Minibinder design against an Alicyclobacillus response regulator

The target was a response regulator from Alicyclobacillus, possibly a single domain of the full protein.

Target sequence: MIRILLVDDSRETLDVLALQYGACPDCEVVAGVSSAEEAWAVLAAHQVDLVSIDIQLEGSCGLELCREIGMRYPDVFRVICSLDGSDAARSAAHAAGADLFLAKPVHTKDVEIVVRACRSGSTHEWNRREAAVWLARVERGSSRSLTHLNVAGRQQR

Starting minibinder: VDDDFDERFKRAFEKLIYRLAARRFKGRGDRRFRRRLRRRLRRAGNRDELVDVLDEVYAFLFRRR

In silico complex, binder last:
């Protein structure tokens, strides 16, 4: 069960995203909130595996919230969701430590990709370093990913 | 399984649409969209059709921002 927190200052967006994530197997949206303060309250009170954060939050910055969640809750998978899909916005999200970036309007098939990326660690003990490398390879095509993937039965170079 | 998911998801989605219609899509220009959504929800027979309706709702909400 992947437990999901949604942070967006639009109630309509929260309702639609909750249904999109709820359409994914073994997902539960535990809360949809409209402020960083509410997000902290949920993180303190509930087990959260994935947080989706709007960049534009009333009274605060979603990128700052993303960075702070990473410092306080390093095992939480972080998604930035933004109206601005530019390379600059994506770069800012990655600099804030987001694991993935979604441009609005969000399609359910993109949510499925996010959930699969989160689930690939399969437990709350997912190694943050491996997740960041995997997403960097998928998201950016980074040459800074693992030099050579070493899995059971693999060859070293 | 997908079958169990479809029925509970469908009922929850219908409730969301009626709530959105009451709050956000209540203008005369939105009446045709609301009727079409209700019809599509009633006729949806599988998860993929429900997901298509959900994604269309989000696209419509995005355009209305």
């Amino acid at each position: 069960m992947i437990r999901i927190l949604l942070v967006d200052d639009s109630r309509e967006t929260l309702d639609v995203l909750a249904l999109q994530y709820g359409a994914c197997p073994d997902c539960e949206v535990v809360a949809g909130v409209s402020s960083a303060e509410e997000a902290w309250a949920v993180l303190a009170a509930h087990q959260v595996d994935l947080v989706s954060i709007d960049i534009q939050l009333e009274g605060s910055c979603g990128l700052e919230l993303c960075r702070e969640i990473g410092m306080r809750y390093p095992d939480v998978f972080r998604v930035i969701c933004s109206l601005d899909g530019s390379d600059a916005a994506r770069s800012a999200a990655h600099a804030a430590g987001a694991d993935l970036f979604l441009a609005k309007p969000v399609h359910t098939k993109d949510v499925e990709i996010v959930v699969r990326a989160c689930r690939s660690g399969s437990t709350h003990e997912w190694n943050r370093r491996e997740a960041a490398v995997w997403l960097a390879r998928v998201e950016r095509g980074s040459s800074r990913s693992l030099t050579h993937l070493n899995v059971a039965g693999r060859q070293q170079r | 399984v997908d079958d169990d998911f479809d029925e509970r998801f469908k009922r929850a989605f219908e409730k969301l649409i009626y709530r959105l219609a009451a709050r956000r899509f209540k203008g005369r220009g939105d009446r045709r969209f609301r009727r079409r959504l209700r019809r599509r929800l009633r006729r949806a027979g599988n998860r993929d059709e429900l997901v298509d309706v959900l994604d269309e709702v989000y696209a419509f909400l995005f355009r209305r921002r």

All structures here were generated by a model, and all effects on binding were predicted from those structures rather than measured.

The first design, L16I + D55H, had lower predicted affinity than the starting binder. Leu16, on the binder's first helix, had rested against the target's Asp15 and Leu19. Asp55, on its third helix, had hydrogen bonded to the target's Gln20 and to both the side chain and backbone of Thr108, while lying against His107. The variant could not be placed reliably, so its contacts were unknown. Replacing a small carboxylate with a ring may have disturbed that polar network, but either change could have caused the loss. The starting binder remained the best design so far.

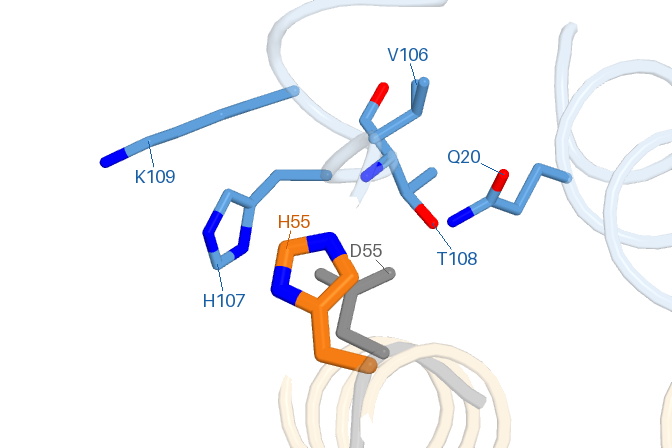
D55H, with the variant laid onto the earlier pose near the target's Gln20, His107 and Thr108, showing the old side chain in gray, the new one in orange and target residues in blue. Dashes in these pictures mark polar contacts in a single prediction; a bond that most other predictions lack is treated as absent in the text.

I17L left predicted affinity about the same. Ile17 sat on the binder's first helix with no consistent contact with the target, and the model was unsure how the leucine version docked. Exchanging similar hydrophobic side chains away from the interface plausibly mattered little, and the change was not kept.

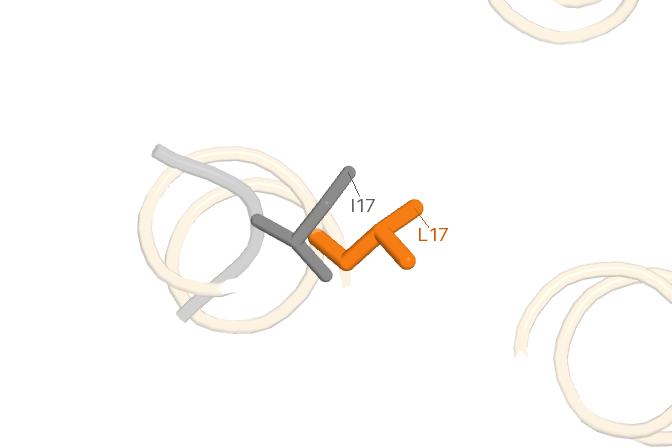
I17L, with no target residue near enough to be drawn.

With L16M, predicted affinity was essentially unchanged. The binder's methionine preserved leucine's contacts with the target's Asp15 and Leu19 and also reached Val16. This patch of target helix seemed to accept a flexible hydrophobic chain as readily as a branched one, but the added reach brought no clear benefit, and Leu16 stayed.

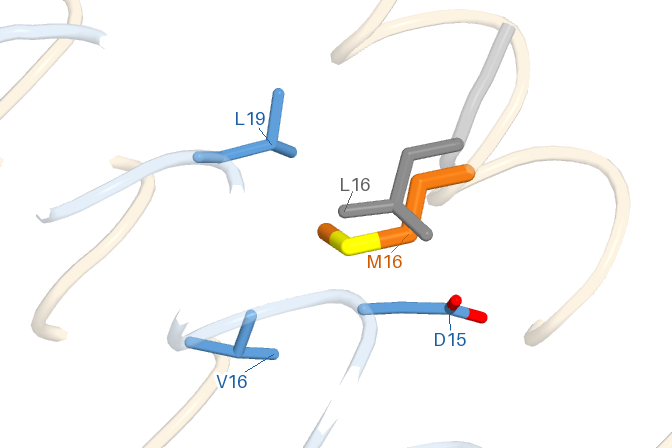
L16M beside the target's Asp15, Val16 and Leu19.

R24N lowered predicted affinity. Arg24, on the binder's first helix, had lain against the target's Glu12, and no dependable pose emerged with asparagine in its place. A short polar side chain may have been unable to cover the glutamate as the long arginine had. Loss of positive charge was another possibility, although Arg24 had not formed a salt bridge there. The change was dropped.

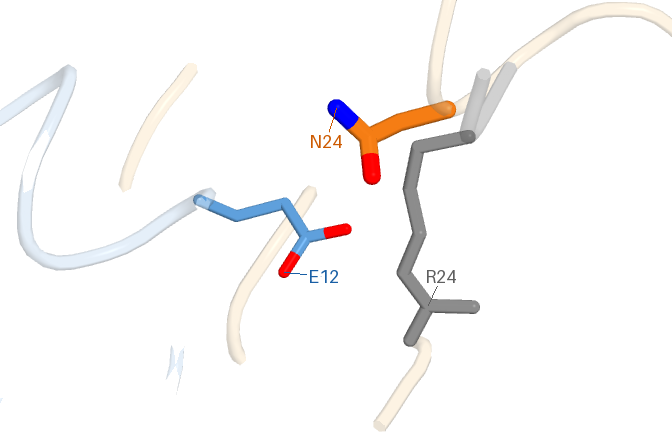
R24N next to the target's Glu12.

The design carrying V51I came out about level with the starting binder in predicted affinity. Val51, on the binder's third helix, had touched the target's Thr108. Isoleucine is a slightly larger side chain with the same branching and hydrophobic character, which may explain why it was tolerated, though its placement was too uncertain to say. Valine was retained.

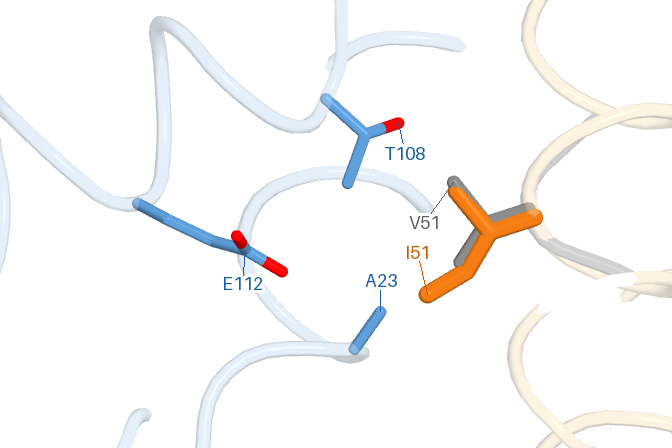
V51I with the target's Ala23, Thr108 and Glu112.

Predicted affinity was lower for L54W + F62A. Both positions lay on the binder's third helix, where Leu54 had nestled among the target's Val16, Leu19 and Gln20, and Phe62 had covered Leu83, Lys104 and Pro105 in the target's loops. The model did not settle on a trustworthy complex. Tryptophan may have been too large for the leucine's site, and alanine may have left the loops uncovered, but the effects could not be separated. Neither change was kept.

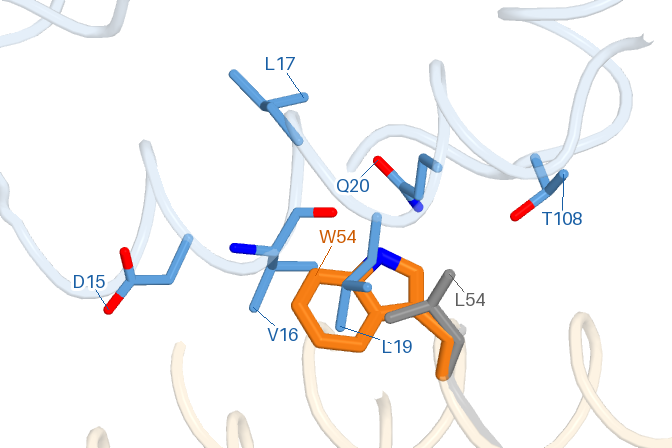
L54W, with the variant laid onto the earlier pose among the target's Val16, Leu19, Gln20 and Thr108.

Y58M raised predicted affinity. Tyr58, on the binder's third helix, had bridged the target's helical Thr13 and Val16 and its loop residues Pro105 and Val106. Methionine gave up Thr13, held the others and reached Leu17. A slim, flexible side chain probably fitted this largely hydrophobic groove better than a rigid ring with a hydroxyl. The gain came even though the binder's Arg47 lost its salt bridge to the target's Glu112, and this became the best design so far.

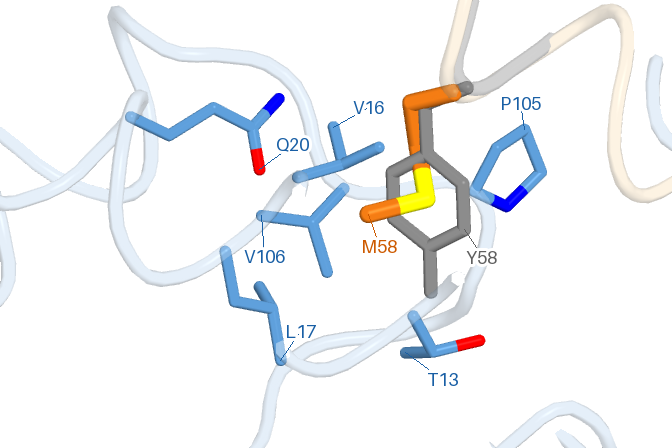
Y58M, with the old binder laid onto the new pose near the target's Thr13, Val16, Leu17, Pro105 and Val106.

D55L, made on the Met58 design, gave much lower predicted affinity. The binder's Asp55 had been hydrogen bonded to the target's Gln20 and Thr108, and a leucine side chain can make no such bonds. The variant had no reliable pose, but the likely problem was a nonpolar group facing polar partners that the carboxylate had satisfied. Asp55 was kept.

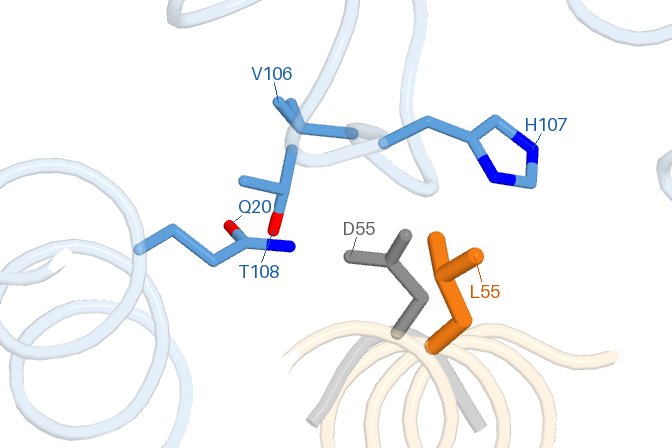
D55L, with the variant laid onto the earlier pose beside the target's Gln20, His107 and Thr108.

For L16I + L54F, predicted affinity fell far below that of the best design so far. The binder's two leucines had met the target's Val16 and Leu19 from different helices, with Leu16 also touching Asp15 and Leu54 touching Gln20. How the variant bound was unresolved. Isoleucine branches close to the backbone and phenylalanine is broad and rigid, so either could have spoiled this shared packing. This was a second loss involving Ile16, and a second involving an aromatic at 54, but neither had been tested alone. Both leucines stayed.

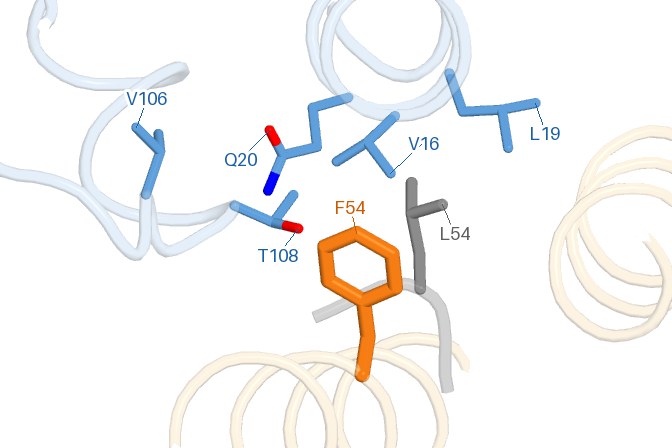
L54F among the target's Val16, Leu19, Gln20 and Thr108.

F62T + R65Q had higher predicted affinity. At the end of the binder's third helix, threonine let go of the target's Leu83 but kept phenylalanine's contacts with Lys104 and Pro105. In the binder's tail, Arg65 had by now no stable partner, whereas glutamine hydrogen bonded to the target's Thr13. The binder's Met58 also came into contact with Thr13. Smaller polar residues may have let this end sit closer, although neither change could be credited alone. Both were carried forward.

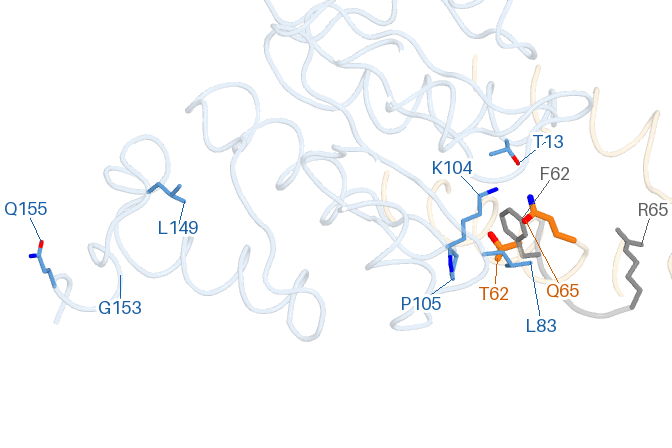
F62T + R65Q with the target's Thr13, Leu83, Lys104 and Pro105.

Combining F5Y + F9H + V51S + L61N reduced predicted affinity sharply. On the binder's first helix, Phe5 had touched the target's Ala23, and Phe9 had covered Leu19 and Ala23. On its third helix, Val51 had met the target's Thr108 and Leu61 had met Glu12. Every change made a hydrophobic contact residue more polar, and the resulting complex could not be modelled with confidence. Weaker nonpolar packing across the interface was a reasonable explanation, with no way to single out a position. The whole set was discarded.

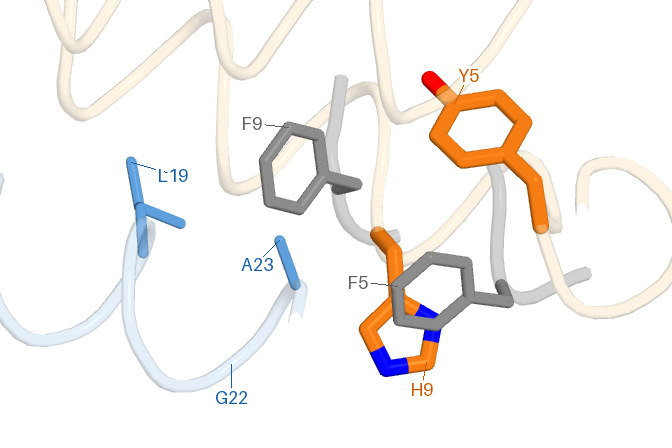
F9H and F5Y, with the variant laid onto the earlier pose near the target's Leu19, Gly22 and Ala23.

A12Q + R24I + R38K + A59V increased predicted affinity. The binder's Ala12 had only grazed the target's Leu19, and Gln12 made no lasting contact in this model. Arg24 had become only marginally engaged with the target's Glu12, whereas Ile24 rested against it, suggesting that coverage could serve here without a positive charge. Position 38, on the binder's second helix, stayed out of the interface. Val59 touched the target's Pro105 as alanine had, with more hydrophobic surface to offer. Better packing at 24 or 59 may have helped, but no change was isolated. All four entered the best design so far.

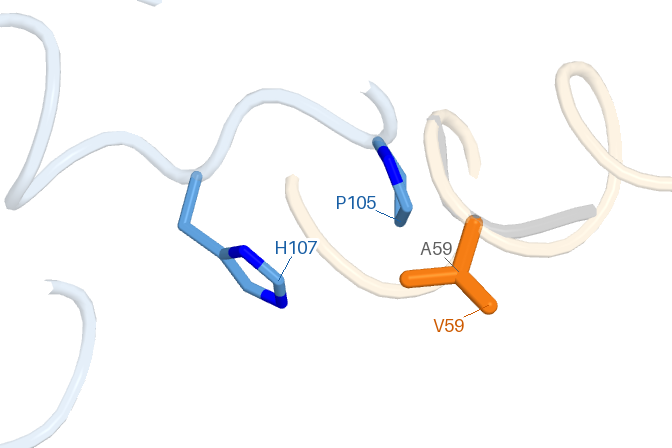
A59V beside the target's Pro105 and His107.

With D55N, predicted affinity was much lower. The binder's asparagine preserved the hydrogen bonds to the target's Gln20 and Thr108 and the contact with His107, though it no longer packed against Thr108. Elsewhere, the binder's Met58 picked up the target's Pro105 and its Leu61 picked up Val16, while the Arg47 salt bridge to the target's Glu112, which had re-formed, was lost again. These shifts hardly accounted for so large a drop. Together with the histidine and leucine variants, the result suggested that the negative charge itself mattered, perhaps by strengthening the hydrogen bonds. Asp55 was retained.

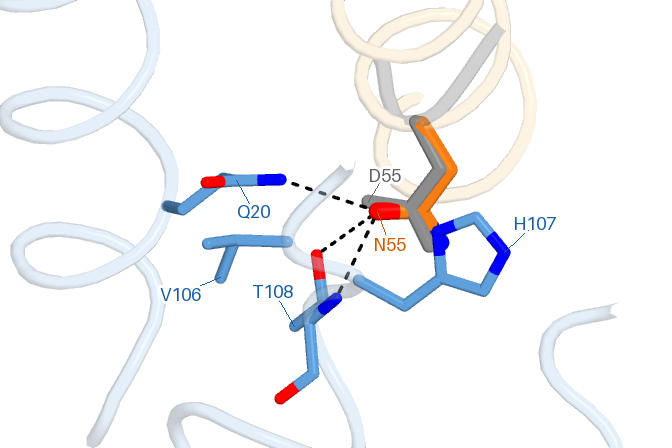
D55N with the target's Gln20, Val106, His107 and Thr108.

D6E gave higher predicted affinity. Neither aspartate nor glutamate at this position, early in the binder's first helix, made a persistent contact with the target, so the contacts did not explain the gain. Glutamate generally suits a helix better than aspartate and might have steadied the binder. The change was kept.

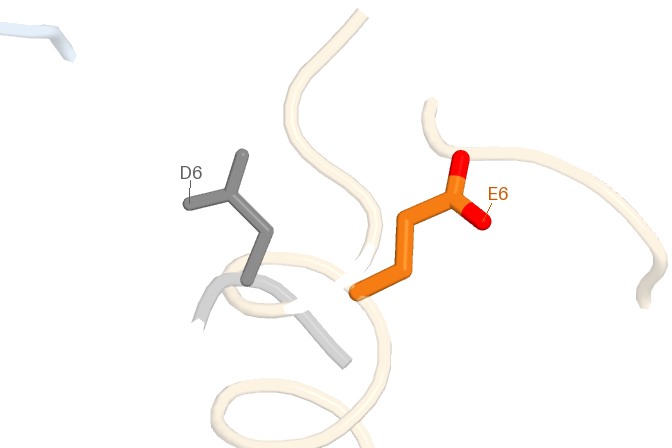
D6E, with the old binder laid onto the new pose and no target residue close enough to be drawn.

Predicted affinity went down with V51Q. Glutamine still touched the target's Thr108, and the binder's Arg23 gained packing against the target's Glu12, but the salt bridge from binder Arg47 to target Glu112 disappeared. That bridge had also been lost in the favorable Y58M design, so it was an incomplete explanation. With isoleucine tolerated and serine part of an unfavorable set, position 51 appeared to prefer a compact hydrophobic side chain. Val51 stayed.

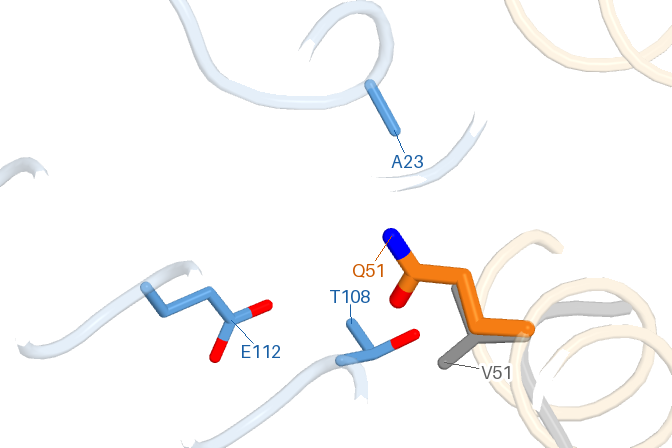
V51Q near the target's Ala23, Thr108 and Glu112.

F13I produced a design with higher predicted affinity. Phe13, on the binder's first helix, had leaned on the target's Leu19, which isoleucine only brushed, and the binder's Leu16 lost its contact with the target's Asp15. The gain therefore came with less contact and had no evident source, although removing the ring may have let the neighboring side chains settle. This became the best design so far.

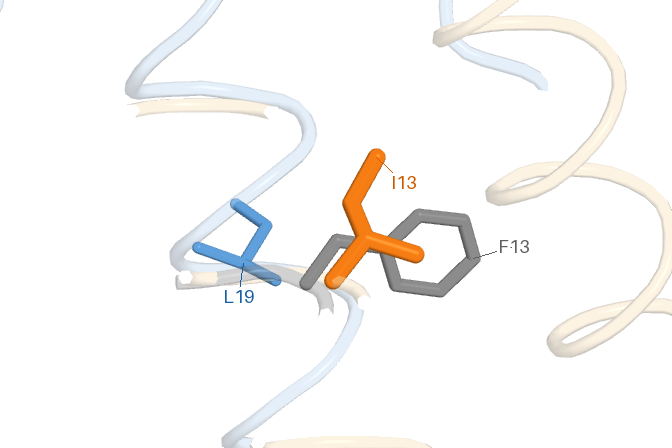
F13I next to the target's Leu19.

L16A led to lower predicted affinity. The binder's leucine had covered the target's Val16 and Leu19, while alanine scarcely reached Leu19, and a new contact between binder Leu61 and target Val16 did not compensate. Since methionine had been tolerated, the site seemed to need a hydrophobic side chain long enough to span the gap. Leu16 was kept.

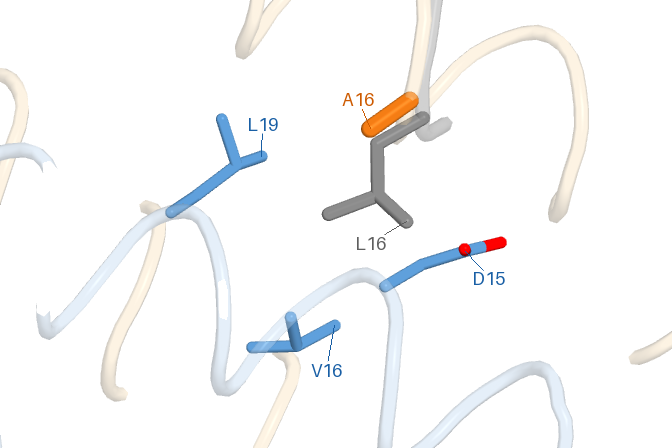
L16A facing the target's Asp15, Val16 and Leu19.

The best design overall was the one obtained with F13I, carrying D6E + A12Q + F13I + R24I + R38K + Y58M + A59V + F62T + R65Q. Its predicted affinity was much higher than that of the starting binder, and its interface was modelled with confidence.

Final minibinder: VDDDFEERFKRQIEKLIYRLAARIFKGRGDRRFRRRLKRRLRRAGNRDELVDVLDEVMVFLTRRQ

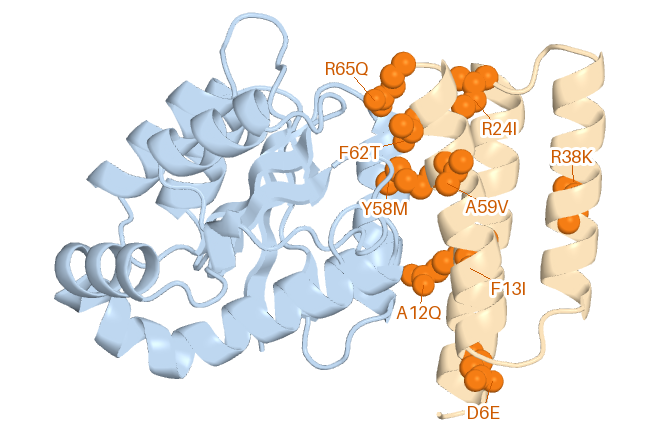
The whole final complex, with the target in pale blue, the binder in pale orange and the side chains that differ from the start as orange spheres.

The predictions favored a hydrophobic center over the target's Val16, Leu17 and Leu19, supplied by the binder's Leu16, Leu54 and Met58, with Phe9 extending it to the target's Ala23. Position 16 did well with leucine or methionine, and 58 did better with methionine than tyrosine. The clearest polar preference was for the binder's Asp55 against the target's Gln20, His107 and Thr108, with valine or isoleucine nearby at binder position 51.

Around that center, the final model paired the binder's Arg19, Arg23 and Arg47 with the target's Asp15, Glu12 and Glu112, respectively, though none of those arginines was varied. The binder's Val59 and Thr62 rested on the target's Pro105, and Gln65 hydrogen bonded to the target's Thr13 and Lys104. The predictions argued against replacing the binder's Asp55, even with asparagine, and against alanine at 16, asparagine at 24 or glutamine at 51. On the weaker evidence of combined changes, they also disfavored isoleucine at 16, aromatics at 54 and making several hydrophobic contact residues polar at once.